Biochemist: This site on ferredoxin sets a cluster of arginines beside glutamates, histidines and a methionine. How does a binder satisfy both signs of charge and still bury some nonpolar surface?

The target sequence is: MNVNHFLQTHPQNLTNIEGLTACIKSCYACSEACTLCADACLAEEEVARLRRCIRTCLDCAAICEVTGQVVARQTEVNPKLLRAQLEACATACNICAMECESHAEHHEHCQLCAKSCRACEKACQELLTTL

The starting design, an 88-residue minibinder, is: QTLLEIADELLDILDYIAEEMHDMNEIDAKMYIRAVSLAEDVLYALKKGNDSNLEEYKKKIEEAAKLVKELEKRLEEYLRRQASSSSQ

The predicted pose of the binder on its target:
């Protein structure tokens, strides 16, 4: 699906379509990556050592999914709500990235998840600067 | 005390630090990530019965232990700041 194209056709005159596109795509990608990583962690032999990674991935997956939905809703935007949600999402992505990075050398799914979380964190922070 | 037991103990301490230090700055985070990675390298290798690189594992544990010691000092300062804030 082409998020950029959908935003270009929006009846309201949207600004910063590139920043919105990056944030929406990153949030959904990060939600998917965190969901997959949490499940992969459950399958690892040393799963007890990954308990916090699983927990942070689950939090990040839920928060990123909601954030993608909120950012995608450009009709009658409440900037106070959008700012708060973006800040929560950037925080969740930062925490999850740090935890996944600590396990990345031995678990490729953690490496992939951390990259998605860093990209989403950056996209949220950059969108915040335009609000 | 075996290298495996030491690696396991360092990871327990790192878990505690991560549970208590909720707002790690960039420096704390880099030390944490490095320390976990080093200790996990040794833990996973020795649990699989790979003892062909014991000198390398010793160096990794020594580095991880130094990072944990520094992180413990930073945790104490963090908790002290939290206590001061709560009492106001």
């Amino acid at each position: 699906m082409n998020v950029n194209h959908f935003l270009q056709t929006h009846p309201q005159n949207l600004t910063n379509i590139e920043g919105l596109t990056a944030c929406i795509k990153s949030c959904y990608a990060c939600s998917e990556a965190c969901t997959l990583c949490a499940d992969a962690c459950l399958a690892e032999e040393e799963v007890a050592r990954l308990r916090r990674c699983i927990r942070t991935c689950l939090d990040c997956a839920a928060i990123c999914e909601v954030t993608g939905q909120v950012v995608a809703r450009q009709t009658e935007v409440n900037p106070k709500l959008l700012r708060a949600q973006l800040e929560a999402c950037a925080t969740a992505c930062n925490i999850c990235a740090m935890e996944c990075e600590s396990h990345a050398e031995h678990h490729e799914h953690c490496q992939l998840c951390a990259k998605s979380c860093r990209a989403c964190e950056k996209a949220c922070q950059e969108l915040l600067t335009t609000l | 005390q075996t290298l495996l037991e030491i690696a396991d103990e360092l990871l327990d301490i790192l878990d505690y630090i991560a549970e208590e230090m909720h707002d790690m700055n960039e420096i704390d985070a880099k030390m944490y990530i490095r320390a976990v990675s080093l200790a996990e390298d040794v833990l996973y290798a020795l649990k699989k019965g790979n003892d062909s690189n014991l000198e390398e594992y010793k160096k990794k544990i020594e580095e991880a232990a130094k990072l944990v010691k520094e992180l413990e000092k930073r945790l104490e300062e963090y908790l002290r700041r939290q206590a001061s804030s709560s009492s106001q």

Structural biologist: Every structure and outcome here is computed, and no binding has been measured. At the start, the binder's first helix offers Asp8, Asp12 and Asp15 to target Arg49, with Asp15 also reaching target Arg52. Its second helix runs from target Met98 past Ser102 to His106, His107 and Glu46.

Biochemist: With that as the current lead, what does p.Asp8Trp/p.Tyr44Asn do?

Structural biologist: It is predicted to weaken binding greatly, leaving no reliable docked arrangement. In the lead, Asp8 on helix 1 forms a salt bridge with target Arg49, while Tyr44 on helix 2 rests against target Glu46 and His106 and hydrogen-bonds to His107. Removing either the charge or the ring could be responsible.

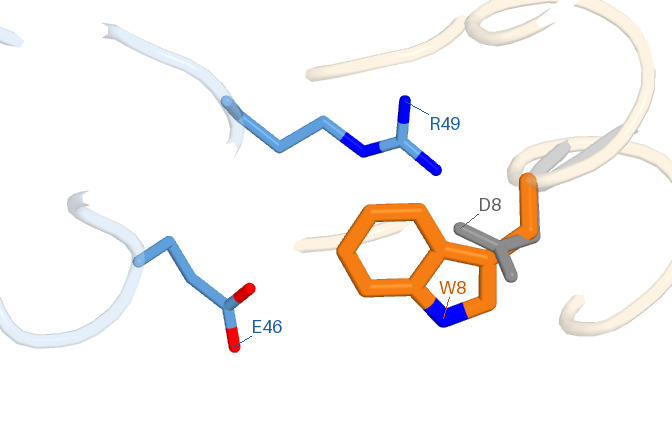
The p.Asp8Trp edit, laid onto the earlier design's pose near target Glu46 and Arg49, with the old side chain gray, the new one orange and target residues blue. Each close-up shows one of several predicted models, with close polar atoms joined by dashes; the text counts only contacts that most of the models share.

Biochemist: How does p.Tyr32Arg/p.Tyr44Phe compare?

Structural biologist: Predicted binding is weaker. Phe44 keeps the packing but, lacking a hydroxyl, loses the bond to target His107. On helix 2, Tyr32 hydrogen-bonds to target Arg52 and Glu99, whereas Arg32 brings positive charge close to Arg52. A new salt bridge from binder Glu26 to target Arg118 apparently cannot compensate.

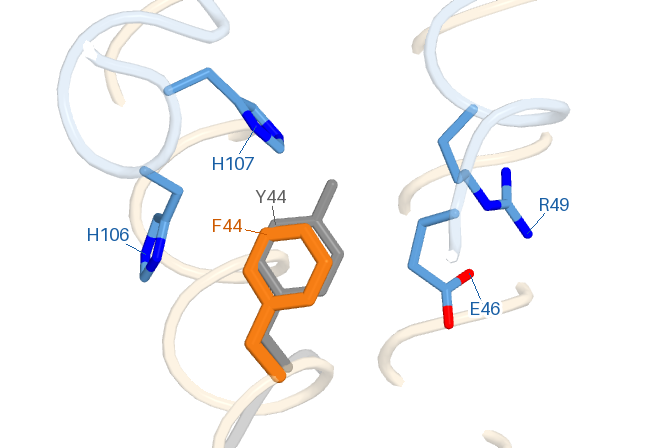
The p.Tyr44Phe edit beside target Glu46, Arg49, His106 and His107.

Biochemist: And p.Tyr32Arg/p.Lys66Glu?

Structural biologist: Binding is predicted to stay about the same, so the lead stands. Here Arg32 pairs with target Glu99. Binder Glu26 reaches target Asn94 and Arg118, while binder Asp15 loses target Arg52. Position 66, on helix 3, makes no lasting contact either way. This casts suspicion on Phe44 in the previous candidate, though Arg32's contacts differ too.

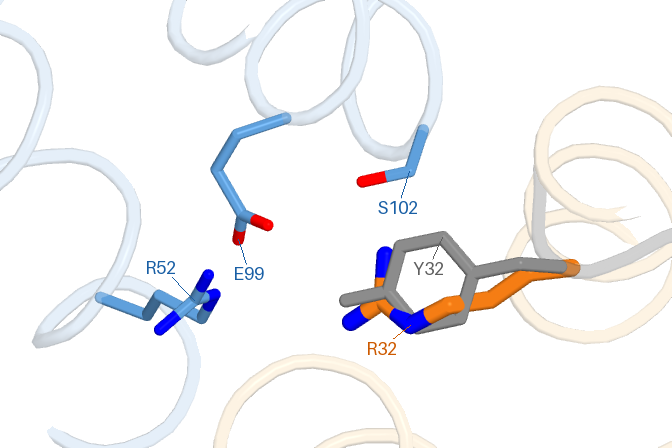
The p.Tyr32Arg edit among target Arg52, Glu99 and Ser102.

Biochemist: What about p.Ile27Glu/p.Ser37Arg?

Structural biologist: This pair is predicted to strengthen binding and becomes the current lead. Both sit on helix 2. Ser37 only hydrogen-bonds to target Glu105; the longer Arg37 forms a salt bridge with it, packs against it and Ser102, and bonds to the backbone of Glu101. Position 27 has no persistent target contact before or after, so arginine is the likelier contributor, though it is not tested alone.

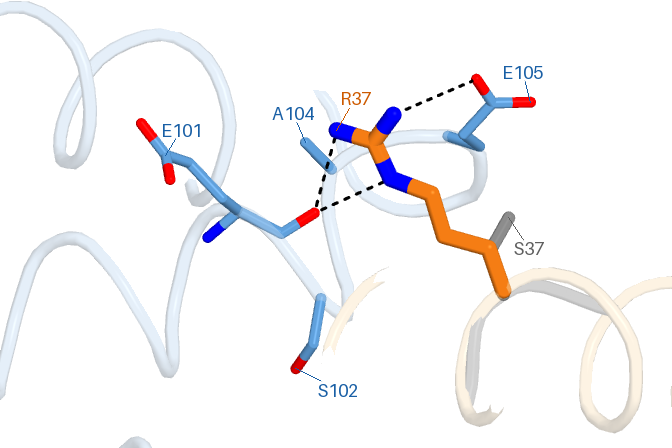
The p.Ser37Arg edit with target Glu101, Ser102 and Glu105.

Biochemist: On helix 1, what comes of p.Leu11Glu/p.Ala18Arg?

Structural biologist: A large weakening of binding is predicted. Leu11 lies against target Arg49, which Glu11 hardly reaches despite its complementary charge. Arg18 keeps alanine's contact with target Arg52, adds Met98 and pairs with Glu99, but binder Tyr32 loses both Met98 and Glu99. The long arginine may be competing with its own neighbour.

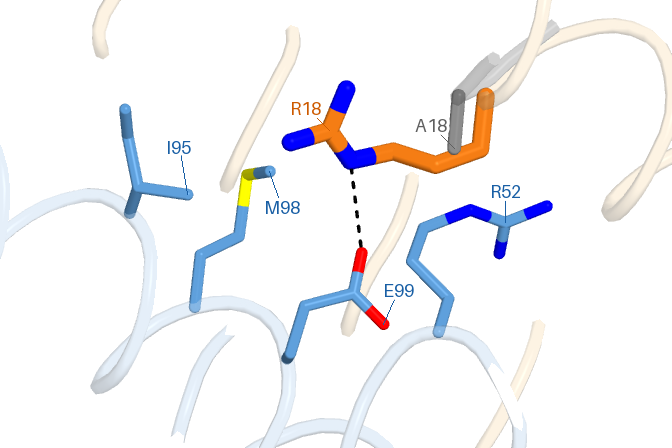
The p.Ala18Arg edit near target Arg52, Met98 and Glu99.

Biochemist: What happens with p.Asp15Glu/p.Glu19Trp?

Structural biologist: The prediction is stronger binding, and both helix 1 edits carry forward. Asp15 engages target Arg49 and Arg52; glutamate, one methylene longer, instead packs and forms a salt bridge with Arg51. Glu19 only grazes target Arg52, whereas Trp19 lies against Arg52 and Arg55. Broad aromatic rings generally suit arginine's flat charged group and aliphatic stem, but either edit could supply the gain.

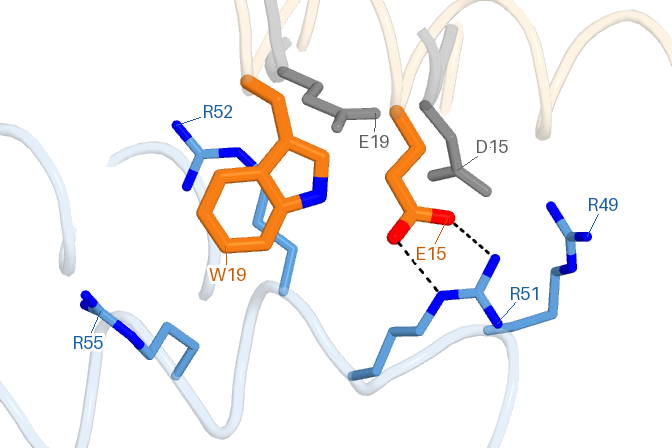
The p.Asp15Glu/p.Glu19Trp edits with target Arg49, Arg51, Arg52 and Arg55.

Biochemist: Where does p.Glu15Leu/p.Asp41Tyr leave things?

Structural biologist: With far weaker predicted binding and no dependable model of the complex. Leucine cannot reproduce Glu15's salt bridge to target Arg51. Asp41, on helix 2, sits close to the like charge of target Glu105 but hydrogen-bonds to His106. Tyrosine removes that repulsion, yet may be too bulky there.

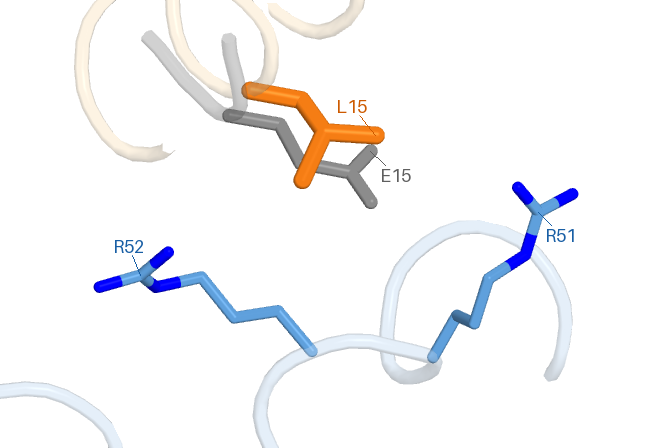
The p.Glu15Leu edit near target Arg51 and Arg52.

Biochemist: Suppose that charge is reversed, in p.Ile33Thr/p.Asp41Lys?

Structural biologist: That is expected to weaken binding sharply. Lys41 pairs with target Glu105, but the His106 bond goes and binder Arg37 loses its hold on Glu105, so lysine seems merely to displace an existing partner. Also on helix 2, Ile33 spans target Met98, Glu101 and Ser102, and the smaller, polar threonine gives up Met98.

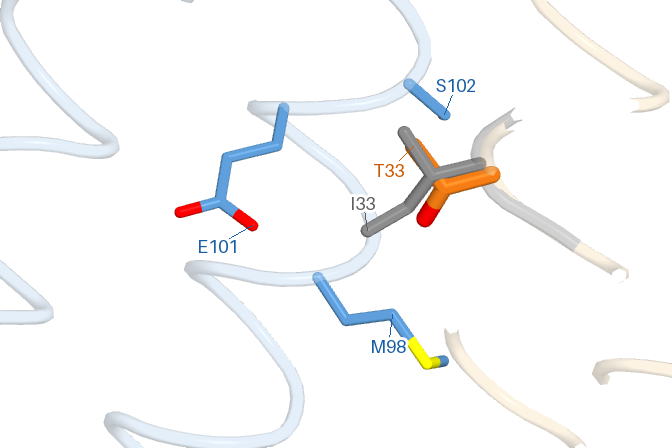
The p.Ile33Thr edit facing target Met98, Glu101 and Ser102.

Biochemist: What of p.Ala29Leu/p.Ile33Leu?

Structural biologist: Predicted binding weakens drastically, and the binder finds no convincing placement. In the lead, both residues meet target Met98 from successive turns of helix 2. The edits remain hydrophobic, so shape may be the issue, but there are no trustworthy new contacts to confirm it.

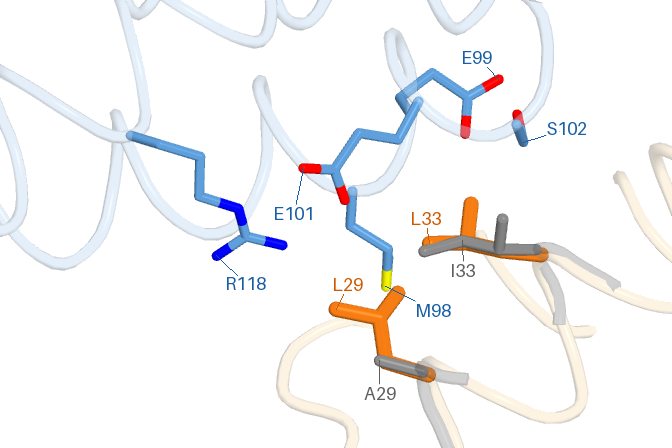
The p.Ala29Leu/p.Ile33Leu edits, laid onto the earlier design's pose near target Met98, Glu101 and Ser102.

Biochemist: And p.Asp8Asn/p.Ile33Leu?

Structural biologist: It is predicted to weaken binding substantially. Neutral Asn8 hydrogen-bonds to target Arg49 in place of the salt bridge. Leu33, branching farther from the backbone than isoleucine, loses target Met98. Binder Tyr32 also loses Met98 and Glu99, and binder Arg37 its bond to the target backbone, suggesting a disturbance along the helix.

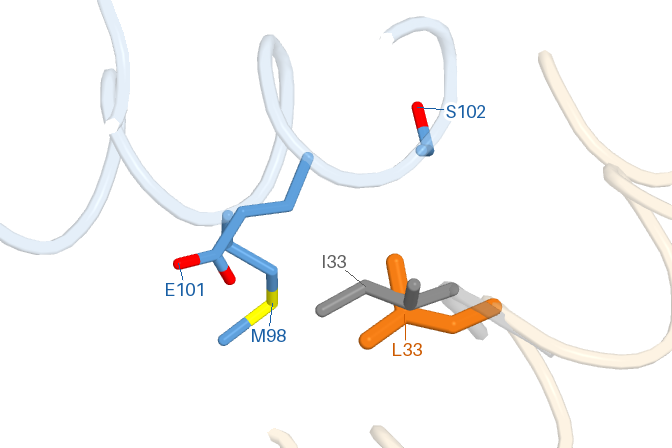
The p.Ile33Leu edit beside target Met98, Glu101 and Ser102.

Biochemist: How does p.Ala29Gln/p.Leu43Phe fare?

Structural biologist: It strengthens predicted binding and takes over as the current lead. Gln29 preserves the contact with target Met98 while its amide hydrogen-bonds to Asn94. Farther along helix 2, Leu43 touches target Arg49, and the broader Phe43 covers Glu46 as well. Binder Lys47 stops packing against Glu46 but keeps their salt bridge. Both edits plausibly help by extending existing contacts.

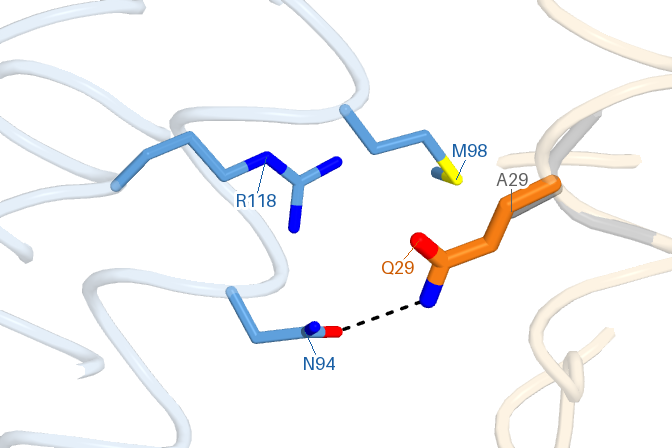
The p.Ala29Gln edit with target Asn94, Met98 and Arg118.

Biochemist: What is the effect of p.Tyr32Ile/p.Lys47Glu?

Structural biologist: Binding is computed to weaken severely, with no credible bound structure. Tyr32 in this lead packs against target Met98 and Ser102 and hydrogen-bonds to Glu99; isoleucine has neither the reach nor a polar tip. Glu47, on the same helix, would face target Glu46 with a like charge. Either could be costly.

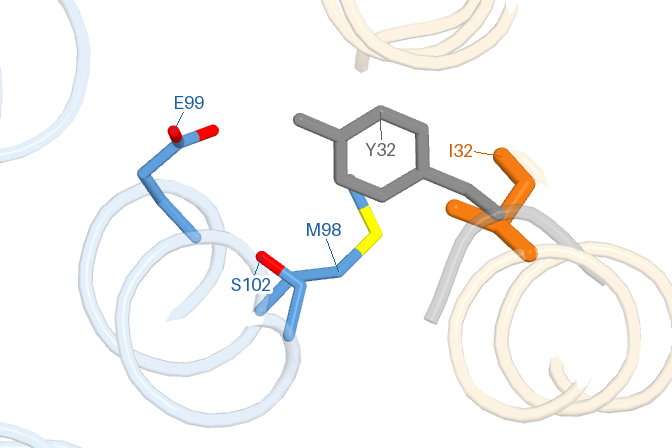
The p.Tyr32Ile edit near target Met98, Glu99 and Ser102.

Biochemist: And the adjacent edits p.Glu40Met/p.Asp41Glu?

Structural biologist: They are predicted to weaken binding. Met40 trades a hydrogen bond to target His103 for packing against Arg49. Glu41 loses the bond to target His106 while staying near negative Glu105. Binder Tyr32 also shifts its packing from target Ser102 to Glu99. The histidine bonds from helix 2 appear worth more than the added packing.

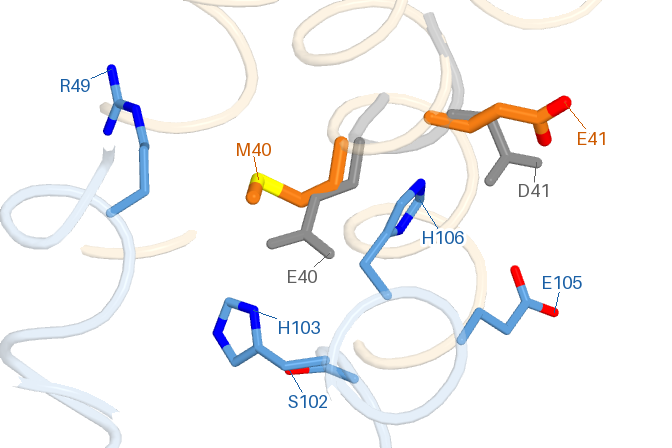
The p.Glu40Met/p.Asp41Glu edits with target Arg49, His103, Glu105 and His106.

Biochemist: What about p.Ile33Phe/p.Tyr44Leu?

Structural biologist: Much weaker binding is predicted. Phe33 retains isoleucine's partners, so its contacts alone explain little. Leu44 keeps the packing but loses the bond to target His107. Helix 1 also seems to shift: binder Trp19 gains target Thr56, but Glu15 loses its salt bridge to target Arg51 and Ala18 leaves target Arg52.

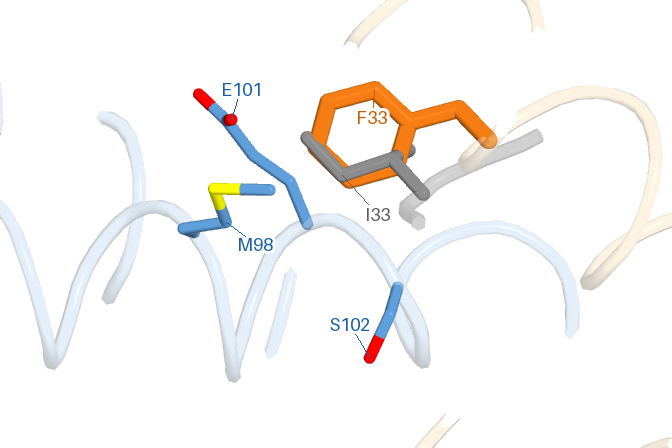
The p.Ile33Phe edit against target Met98, Glu101 and Ser102.

Biochemist: How does p.Ala18Glu/p.Glu40Asp turn out?

Structural biologist: It weakens binding markedly in the prediction. Glu18 pairs with target Arg52 and touches Met98, but approaches negative Glu99, which binder Tyr32 stops hydrogen-bonding. Binder Glu15 loses its salt bridge, and Trp19 loses target Arg55. Meanwhile Asp40 only brushes target His103, apparently too short to bond as glutamate does.

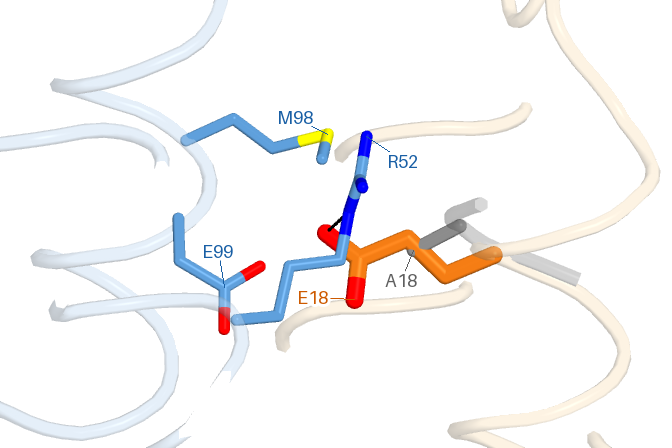
The p.Ala18Glu edit among target Arg52, Met98 and Glu99.

Biochemist: What does p.Glu15Arg/p.Val36Ile give?

Structural biologist: A steep fall in predicted binding, with the binder's position left uncertain. Arg15 would put positive charge where glutamate pairs with target Arg51. Val36, on helix 2, rests against target Ser102, where an extra carbon might crowd. Repulsion is the more obvious suspect, but the effects cannot be separated.

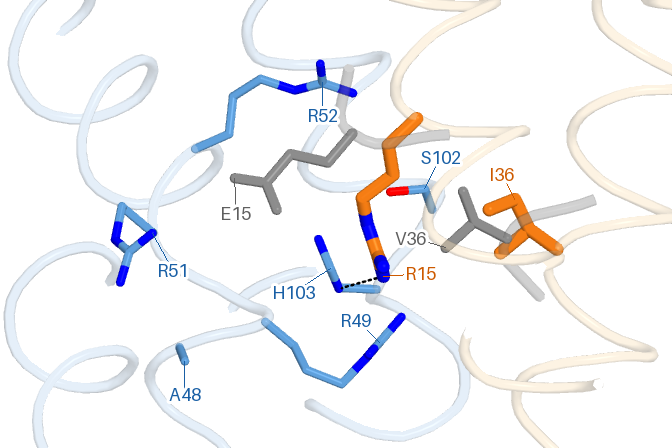
The p.Glu15Arg/p.Val36Ile edits near target Arg51, Arg52, Ser102 and His103.

Biochemist: And p.Ala18Asn/p.Arg37Lys?

Structural biologist: These are predicted to weaken binding considerably. Asn18 hydrogen-bonds to target Arg52 and Glu99, yet binder Glu15 loses its salt bridge, Trp19 loses target Arg55, and Gln29 loses target Asn94. Lys37 still touches target Glu105 but forms no salt bridge, despite keeping the charge. Each larger residue tried at 18 accompanies losses nearby, suggesting little room there.

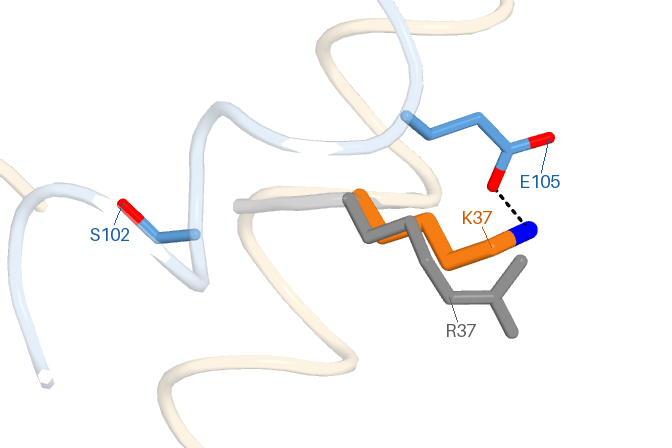
The p.Arg37Lys edit beside target Ser102 and Glu105.

Biochemist: Which design comes out best overall?

Structural biologist: The one carrying p.Asp15Glu/p.Glu19Trp/p.Ile27Glu/p.Ala29Gln/p.Ser37Arg/p.Leu43Phe. It is predicted to bind far more strongly than the start, with a confidently modelled interface.

Its sequence is: QTLLEIADELLDILEYIAWEMHDMNEEDQKMYIRAVRLAEDVFYALKKGNDSNLEEYKKKIEEAAKLVKELEKRLEEYLRRQASSSSQ

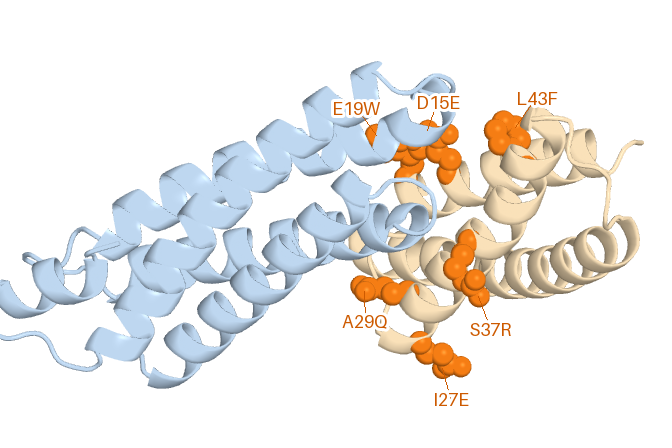
The whole final complex, with the target pale blue, the binder pale orange and side chains that differ from the start as orange spheres.

Biochemist: So what does this target want from a binder?

Structural biologist: Since the edits come in pairs, single-position preferences are inferences. On helix 1, the predictions favor acids at 8 and 12 for target Arg49, with Leu11 packing alongside, glutamate at 15 for Arg51, a small residue at 18, and tryptophan at 19 across Arg52 and Arg55.

On helix 2, they favor Gln29, Tyr32 and Ile33 around target Met98, compact Val36 against Ser102, and Arg37 for Glu105. Glu40, Asp41 and Tyr44 supply hydrogen bonds to the target's histidines, while Phe43 and Lys47 give target Glu46 a ring and a countercharge.

They disfavor removing the acids at 8 and 15, enlarging 18, reshaping 33, sacrificing the histidine bonds, and adding salt bridges that take a partner from a neighbouring binder residue.